Student: A tryptophan stands out on the helical face of this target, an anti-sigma factor antagonist from unclassified Planctomycetota. What suits the surface around it?

Target: MEIHEHPCNVEGVTLLTLDGGLDHTNTDGFAEKMENLLQQGTPRVVLDLGRLTYASSWGLAALVRLHHHYRARGGQIAFANLHSAVATLLRVTHLDRLFDLYPTVAEALAHVTPRPADEKAE

Starting minibinder: SEEEEEEEEEEEEELEKLAEAFIEIARYLKKQGGSEEDVKKLYKFFLKDVGDNQEKFVKILAKLLKEQ

Folding the sequences together gives this model.
Amino acid sequence: MEIHEHPCNVEGVTLLTLDGGLDHTNTDGFAEKMENLLQQGTPRVVLDLGRLTYASSWGLAALVRLHHHYRARGGQIAFANLHSAVATLLRVTHLDRLFDLYPTVAEALAHVTPRPADEKAE
Amino acid sequence: SEEEEEEEEEEEEELEKLAEAFIEIARYLKKQGGSEEDVKKLYKFFLKDVGDNQEKFVKILAKLLKEQ
């Protein structure tokens, strides 16, 4: 699995793409990278999951733990473009309700960008 | 042999980490209003994923739940 950082137009937001599958062989490396971002003071992240082909039970656990860890530390993370067997898994387990999932990167970027009125639109 | 024992200990430690992760996710799901059916679907996913290790995974999970 590869992790690619992409430039984005939103200041203070890190855009990452996951390319491949997420399982026990790579979840520790993924978690370490995401922890490093938190320690560097980059608390707003969008993960583009459009190229994520599968997630094992270790992969699912890593995503849930990542969500919890970021929220606990005052960070923000949104997930975009999820539409494979992983999306089906999240829906059938209702874990999709726990994540900040968006159909597109643009919508995820809007979510992690603070605005005076965005909390009123829930 | 010592190599076989080390491999079994490493496999069991990984399964224990996975079982702990399942418990954490299940608790989180219930705190957010998830049903017992949601937890069962999650459990079935973990069982399928561990494949031949299902019996070991179930024993480890049961042990962890008793310690609570």
């Amino acid at each position: 699995m590869e992790i690619h950082e992409h430039p984005c137009n939103v200041e203070g937001v890190t855009l990452l793409t996951l390319d491949g599958g997420l399982d026990h062989t790579n979840t520790d490396g993924f978690a370490e990278k995401m922890e490093n971002l938190l320690q560097q003071g980059t608390p707003r992240v969008v993960l583009d999951l459009g190229r994520l082909t599968y997630a094992s039970s270790w992969g699912l656990a890593a995503l849930v733990r990542l969500h919890h860890h970021y929220r606990a530390r005052g960070g923000q993370i949104a997930f975009a473009n999820l539409h494979s067997a992983v999306a089906t898994l999240l829906r059938v387990t209702h874990l999709d309700r726990l994540f900040d999932l968006y159909p597109t990167v643009a919508e995820a970027l809007a979510h992690v960008t603070p605005r005076p009125a965005d909390e009123k639109a829930e | 042999s010592e190599e076989e024992e080390e491999e079994e200990e490493e496999e069991e430690e990984e399964l224990e980490k996975l079982a702990e992760a399942f418990i954490e996710i299940a608790r989180y799901l219930k705190k957010q209003g998830g049903s017992e059916e949601d937890v069962k679907k999650l459990y079935k996913f973990f069982l399928k994923d561990v494949g031949d290790n299902q019996e070991k995974f179930v024993k480890i999970l049961a042990k962890l739940l008793k310690e609570q």

Tutor: That is the target's Trp58, in a site that includes Ser57, hydrophobic Leu60, Leu89 and Leu95, and basic Arg65 and Arg97. The structures are modeled, so every effect on binding is a prediction. Each candidate makes substitutions in the binder and is compared with the reference, the best design so far.

Student: What do Leu18His, Tyr28Thr and Asp49Tyr do together?

Tutor: Predicted binding is much weaker, with no reliable pose. In the reference, Leu18 rests on the target's Ser57 and Trp58, Tyr28 lies against His68 and Leu98, and Asp49 hydrogen-bonds to Ser57. Any of the three changes could be responsible.

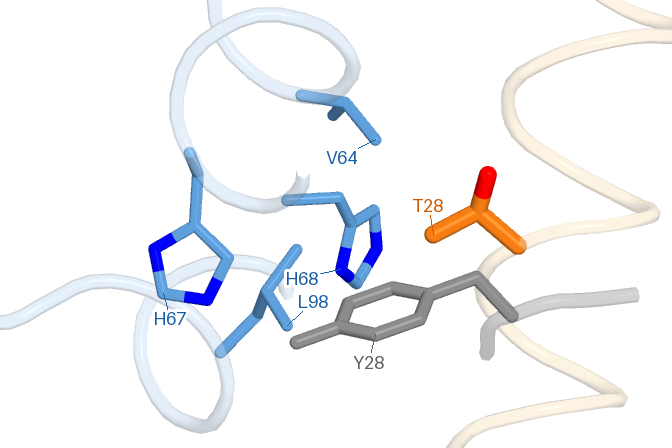
Tyr28Thr near the target's His68 and Leu98, with the old side chain gray, the new one orange and target residues blue. In every panel, a dashed line is a polar contact in that particular model; some don't hold up in repeat predictions, and the text doesn't count them.

Student: And Tyr28Asn alone?

Tutor: Predicted binding is stronger. This first-helix position trades ring packing for a hydrogen bond to the backbone of the target's His94. The pose shifts, and the binder's Glu24 gains a hydrogen bond to His68, so the benefit may come partly from reseating the helix. This becomes the reference.

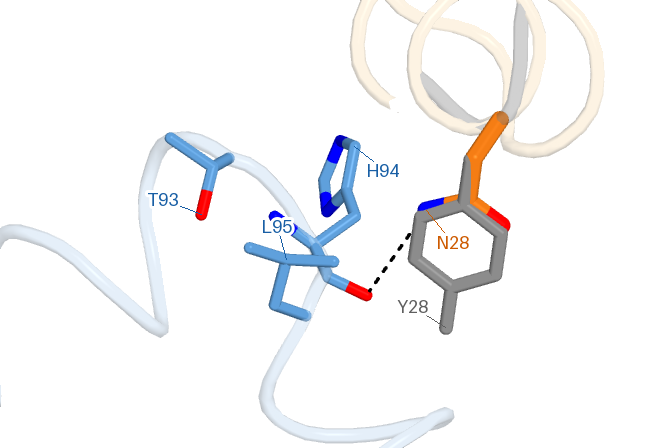
Tyr28Asn by the target's Thr93, His94 and Leu95, with the old binder laid onto the new pose.

Student: How about Glu13Arg, Ile25Val and Phe45Val?

Tutor: They give much weaker predicted binding and no dependable placement. Glu13 has no steady contact, but Ile25 meets the target's Leu60, Val64 and Leu95, and Phe45 meets Ser56, Ser57 and Leu89. Shrinking both plausibly underfills the hydrophobic center.

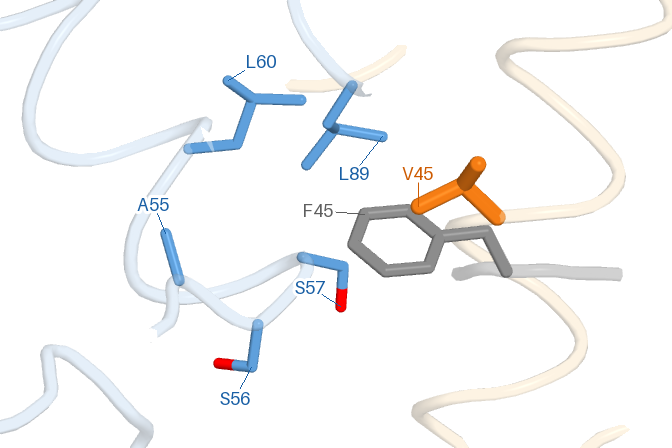
Phe45Val beside the target's Ser56, Ser57, Leu60 and Leu89.

Student: What happens with Asp49His, in the second helix?

Tutor: Binding is predicted to be much weaker. Aspartate hydrogen-bonds to both the side chain and backbone of the target's Ser57, as suits a carboxylate near the start of a helix. Histidine loses those bonds and lies against His94 and Arg97 in a shifted pose.

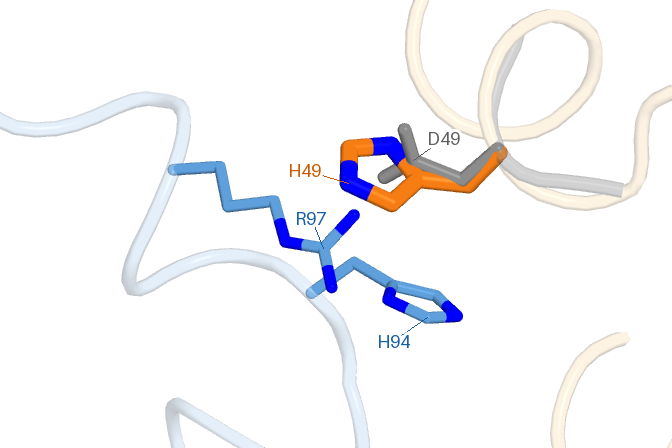
Asp49His with the target's His94 and Arg97, the old binder laid onto the new pose.

Student: Gly34Asp, in the loop?

Tutor: Predicted binding is far weaker, and the model cannot settle on a pose. Glycine only grazes the target's His94, so contacts explain little. The turn may need backbone angles that glycine adopts most easily.

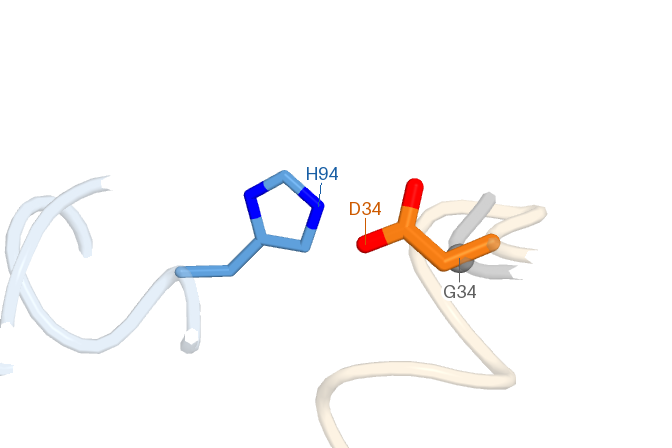
Gly34Asp near the target's His94, with the variant laid onto the earlier pose.

Student: What about Gln32Lys?

Tutor: Predicted binding is essentially unchanged. Glutamine, near the end of the first helix, touches the target's His94 and hydrogen-bonds to Arg97, whereas lysine leans on Leu98. That hydrogen bond seems replaceable, but the reference keeps glutamine.

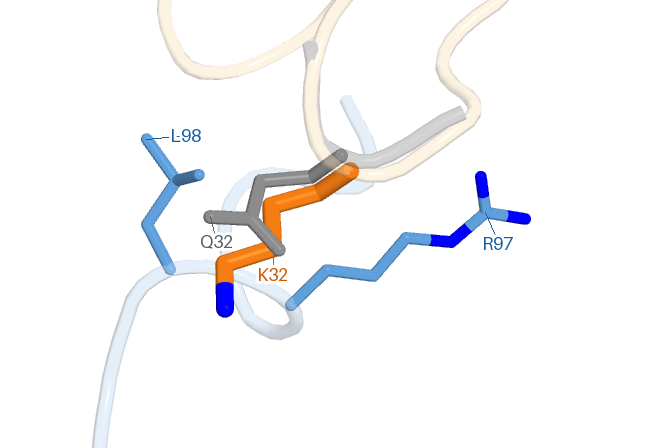
Gln32Lys by the target's Arg97 and Leu98, with the old binder laid onto the new pose.

Student: And Phe45Trp?

Tutor: The prediction is much weaker binding. The ring leaves the target's Ser56, Ser57 and Leu89 for Trp58, Ala61 and Arg65, and the shifted binder loses hydrogen bonds from Glu24 and Asp49. Tryptophan is probably too bulky for the original spot.

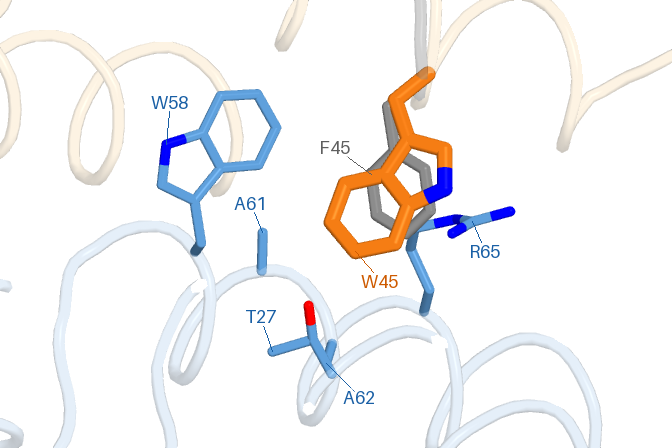
Phe45Trp with the target's Trp58, Ala61 and Arg65, the old binder laid onto the new pose.

Student: How does Ile25Met fare?

Tutor: Its predicted binding is far weaker, without a trustworthy pose. Methionine is hydrophobic too, but longer and more flexible. The target's Leu60, Val64 and Leu95 apparently prefer isoleucine's compact, branched shape.

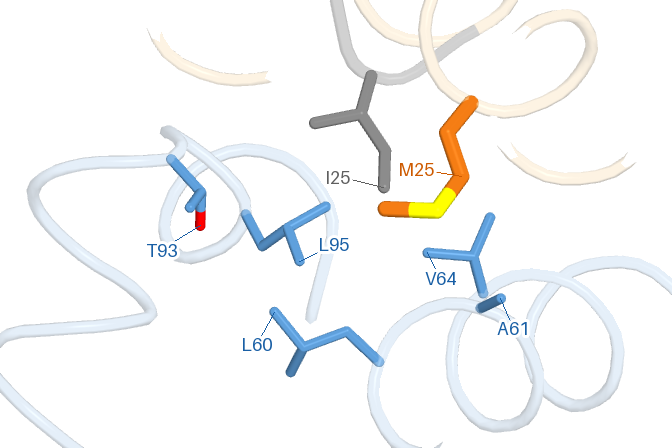
Ile25Met among the target's Leu60, Val64 and Leu95.

Student: Suppose we combine Gln32Glu, Phe45Val and Val58Met.

Tutor: Predicted binding is much weaker, and placement is uncertain. The binder's Val58, in its third helix, makes no steady contact. The other two substitutions alter contacts with the target's Arg97 and Leu89, and this candidate cannot separate their effects.

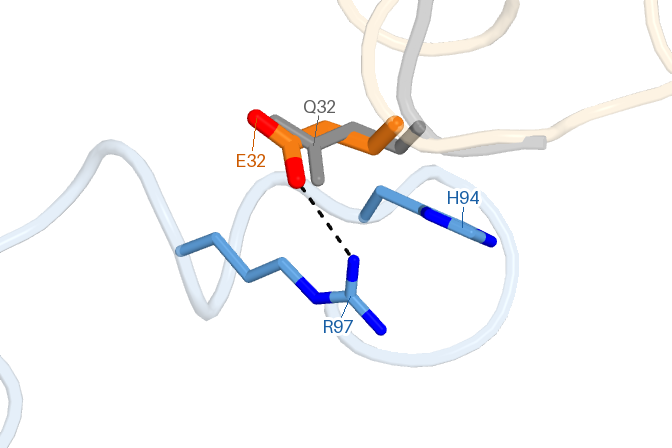
Gln32Glu next to the target's His94 and Arg97.

Student: Then Phe45Val by itself?

Tutor: Again, predicted binding is much weaker, with no convincing pose. Valine probably cannot span the surface from the target's Ser57 to Leu89. This substitution alone could account for both combinations that contain it.

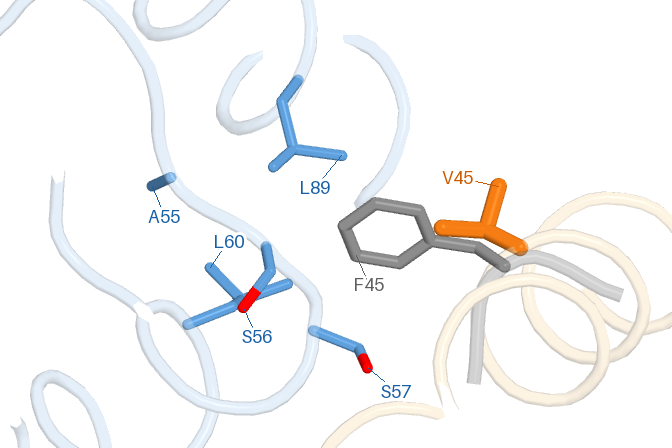
Phe45Val facing the target's Ser57, Leu60 and Leu89.

Student: And Gln32Glu by itself?

Tutor: It too makes predicted binding much weaker. Although an acid might seem suited to the target's Arg97, it forms no salt bridge, only a backbone hydrogen bond, and touches Leu98. The pose shifts, with the binder's Leu15 leaving Trp58 while other contacts appear. These exchanges do not clearly explain so large a loss.

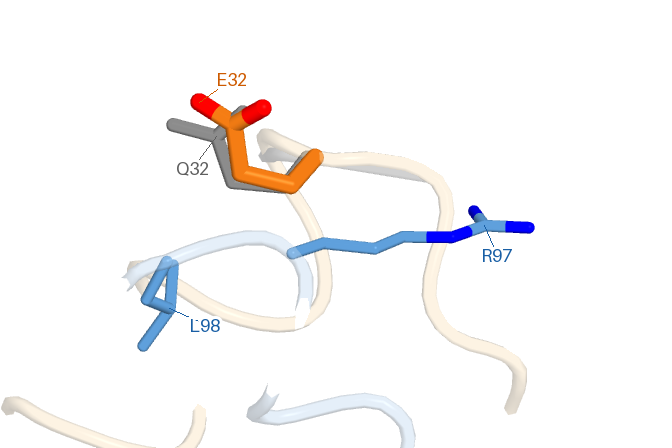
Gln32Glu by the target's Arg97 and Leu98, with the old binder laid onto the new pose.

Student: What does Phe45Ser do?

Tutor: Much weaker binding is predicted. Serine just brushes the target's Ser57 and gives up Leu89. The binder's Glu20 gains a salt bridge to Arg65, but that apparently cannot replace the ring's packing.

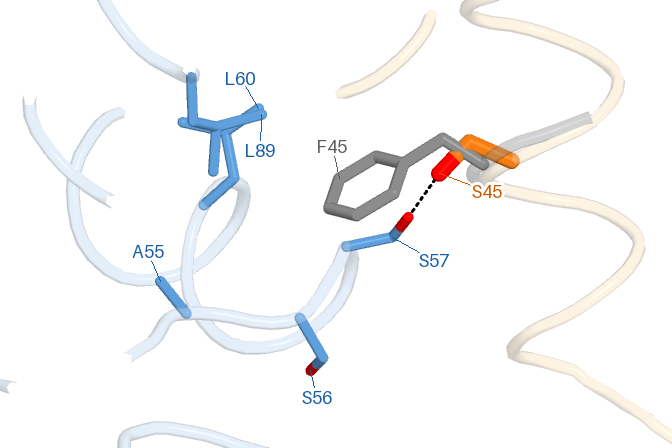
Phe45Ser with the target's Ser56, Ser57 and Leu89.

Student: And Asp49Val?

Tutor: Predicted binding is weaker. Valine's side chain cannot hydrogen-bond to the target's Ser57, and it ends up against His94 and Arg97 in a different pose. As with histidine, this suggests that aspartate helps position the binder.

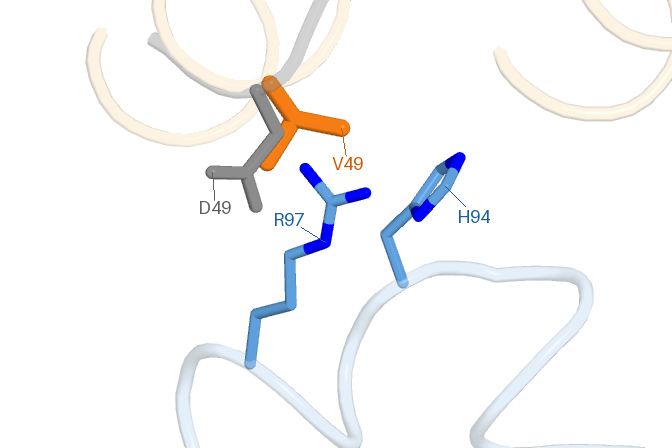
Asp49Val near the target's His94 and Arg97, with the old binder laid onto the new pose.

Student: What about Leu29Ile, Gln32Arg and Val58Glu?

Tutor: Together they give stronger predicted binding. Ile29 keeps leucine's contacts with the target's Thr93 and His94, Arg32 lies against His94 and Arg97 without glutamine's hydrogen bond, and Glu58 has no steady partner. The binder's Ile25 and Asn28 now also engage Thr93, suggesting a closer fit. No single substitution can be credited, and all three enter the reference.

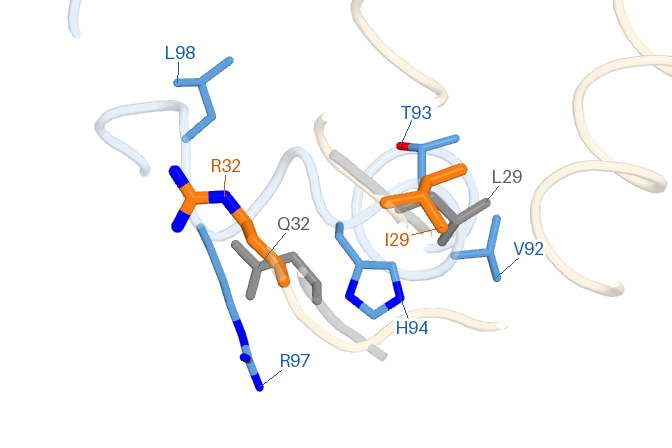
Gln32Arg and Leu29Ile beside the target's Thr93, His94 and Arg97.

Student: How does Ala21Asn compare?

Tutor: Predicted binding is stronger. Asparagine keeps alanine's contact with the target's Ala61, and its amide adds a hydrogen bond to Arg65. As the pose shifts, the binder's Glu24 forms a salt bridge with Arg65, and Lys17 meets Trp58 while Leu15 leaves it. Pairing polar groups with that arginine probably helps, and Asn21 joins the reference.

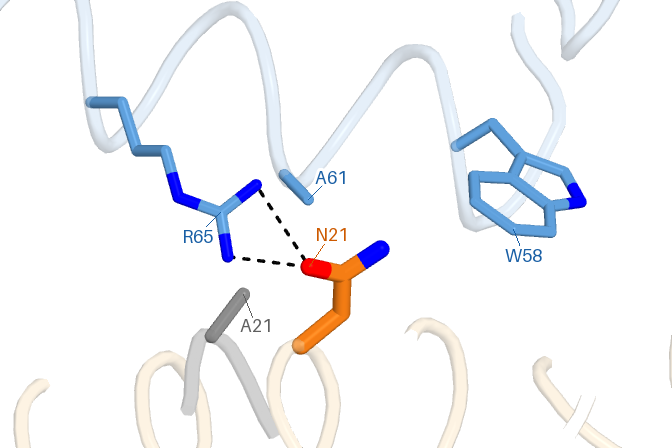
Ala21Asn with the target's Trp58, Ala61 and Arg65.

Student: And Asn21Ser, Ile25Lys and Phe46Met?

Tutor: Binding is predicted to be far weaker, with no secure pose. Serine may fall short of the target's Arg65, lysine brings charge toward Leu60 and Leu95, and methionine removes a ring from Ser57. Burying charge is a likely cost, though it is not isolated here.

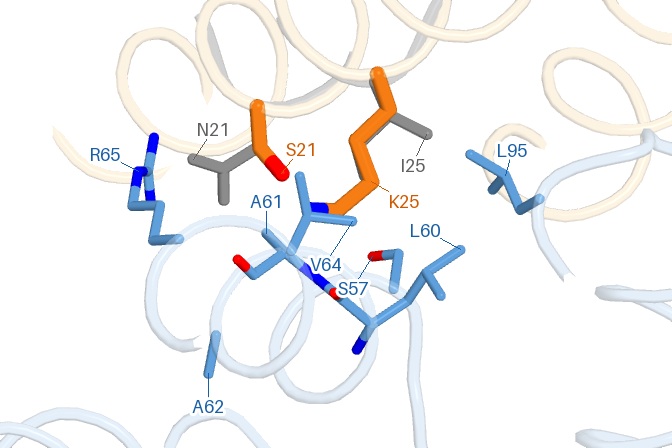
Ile25Lys and Asn21Ser near the target's Leu60, Arg65 and Leu95, with the variant laid onto the earlier pose.

Student: What of Asn21Gln, Arg32Asp and Asp49Met?

Tutor: Predicted binding is much weaker, and no pose is well supported. The substitutions lengthen the amide facing the target's Arg65, put an acid by Arg97 and Leu98, and remove the carboxylate bonded to Ser57. The latter two echo earlier losses, but their shares are unknown.

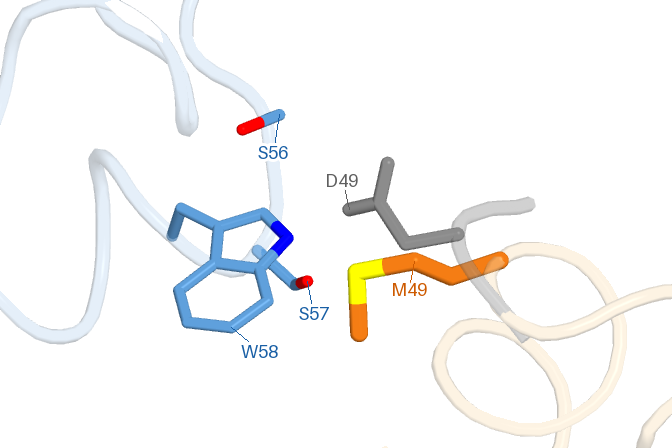
Asp49Met by the target's Ser56, Ser57 and Trp58, with the variant laid onto the earlier pose.

Student: Which design is best overall?

Tutor: The one carrying Ala21Asn, Tyr28Asn, Leu29Ile, Gln32Arg and Val58Glu. Its predicted binding is much stronger than the starting design's, and its interface is modeled with confidence.

Final minibinder: SEEEEEEEEEEEEELEKLAENFIEIARNIKKRGGSEEDVKKLYKFFLKDVGDNQEKFEKILAKLLKEQ

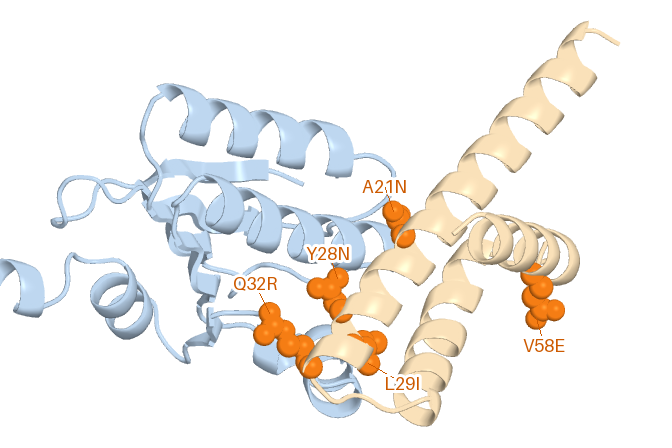
The whole final complex, with the target pale blue, the binder pale orange and side chains that differ from the start as orange spheres.

Student: So what does this target want from a binder?

Tutor: The predictions favor a closely fitted hydrophobic center, with the binder's Ile25 against the target's Leu60 and Leu95, and Phe45 against Leu60 and Leu89. Around it they favor polar partners: Asp49 for the target's Ser57, Asn21 and Glu24 for Arg65, and Asn28, which in the final pose hydrogen-bonds to His68. The binder's Glu14, Lys17 and Leu18 cover the target's Trp58, though none is tested alone.

Binder position 32 accepts glutamine, lysine or, in combination, arginine. The predictions argue against an acid there, against resizing Phe45 or reshaping Ile25, against replacing Asp49, and against putting aspartate in place of the loop's Gly34.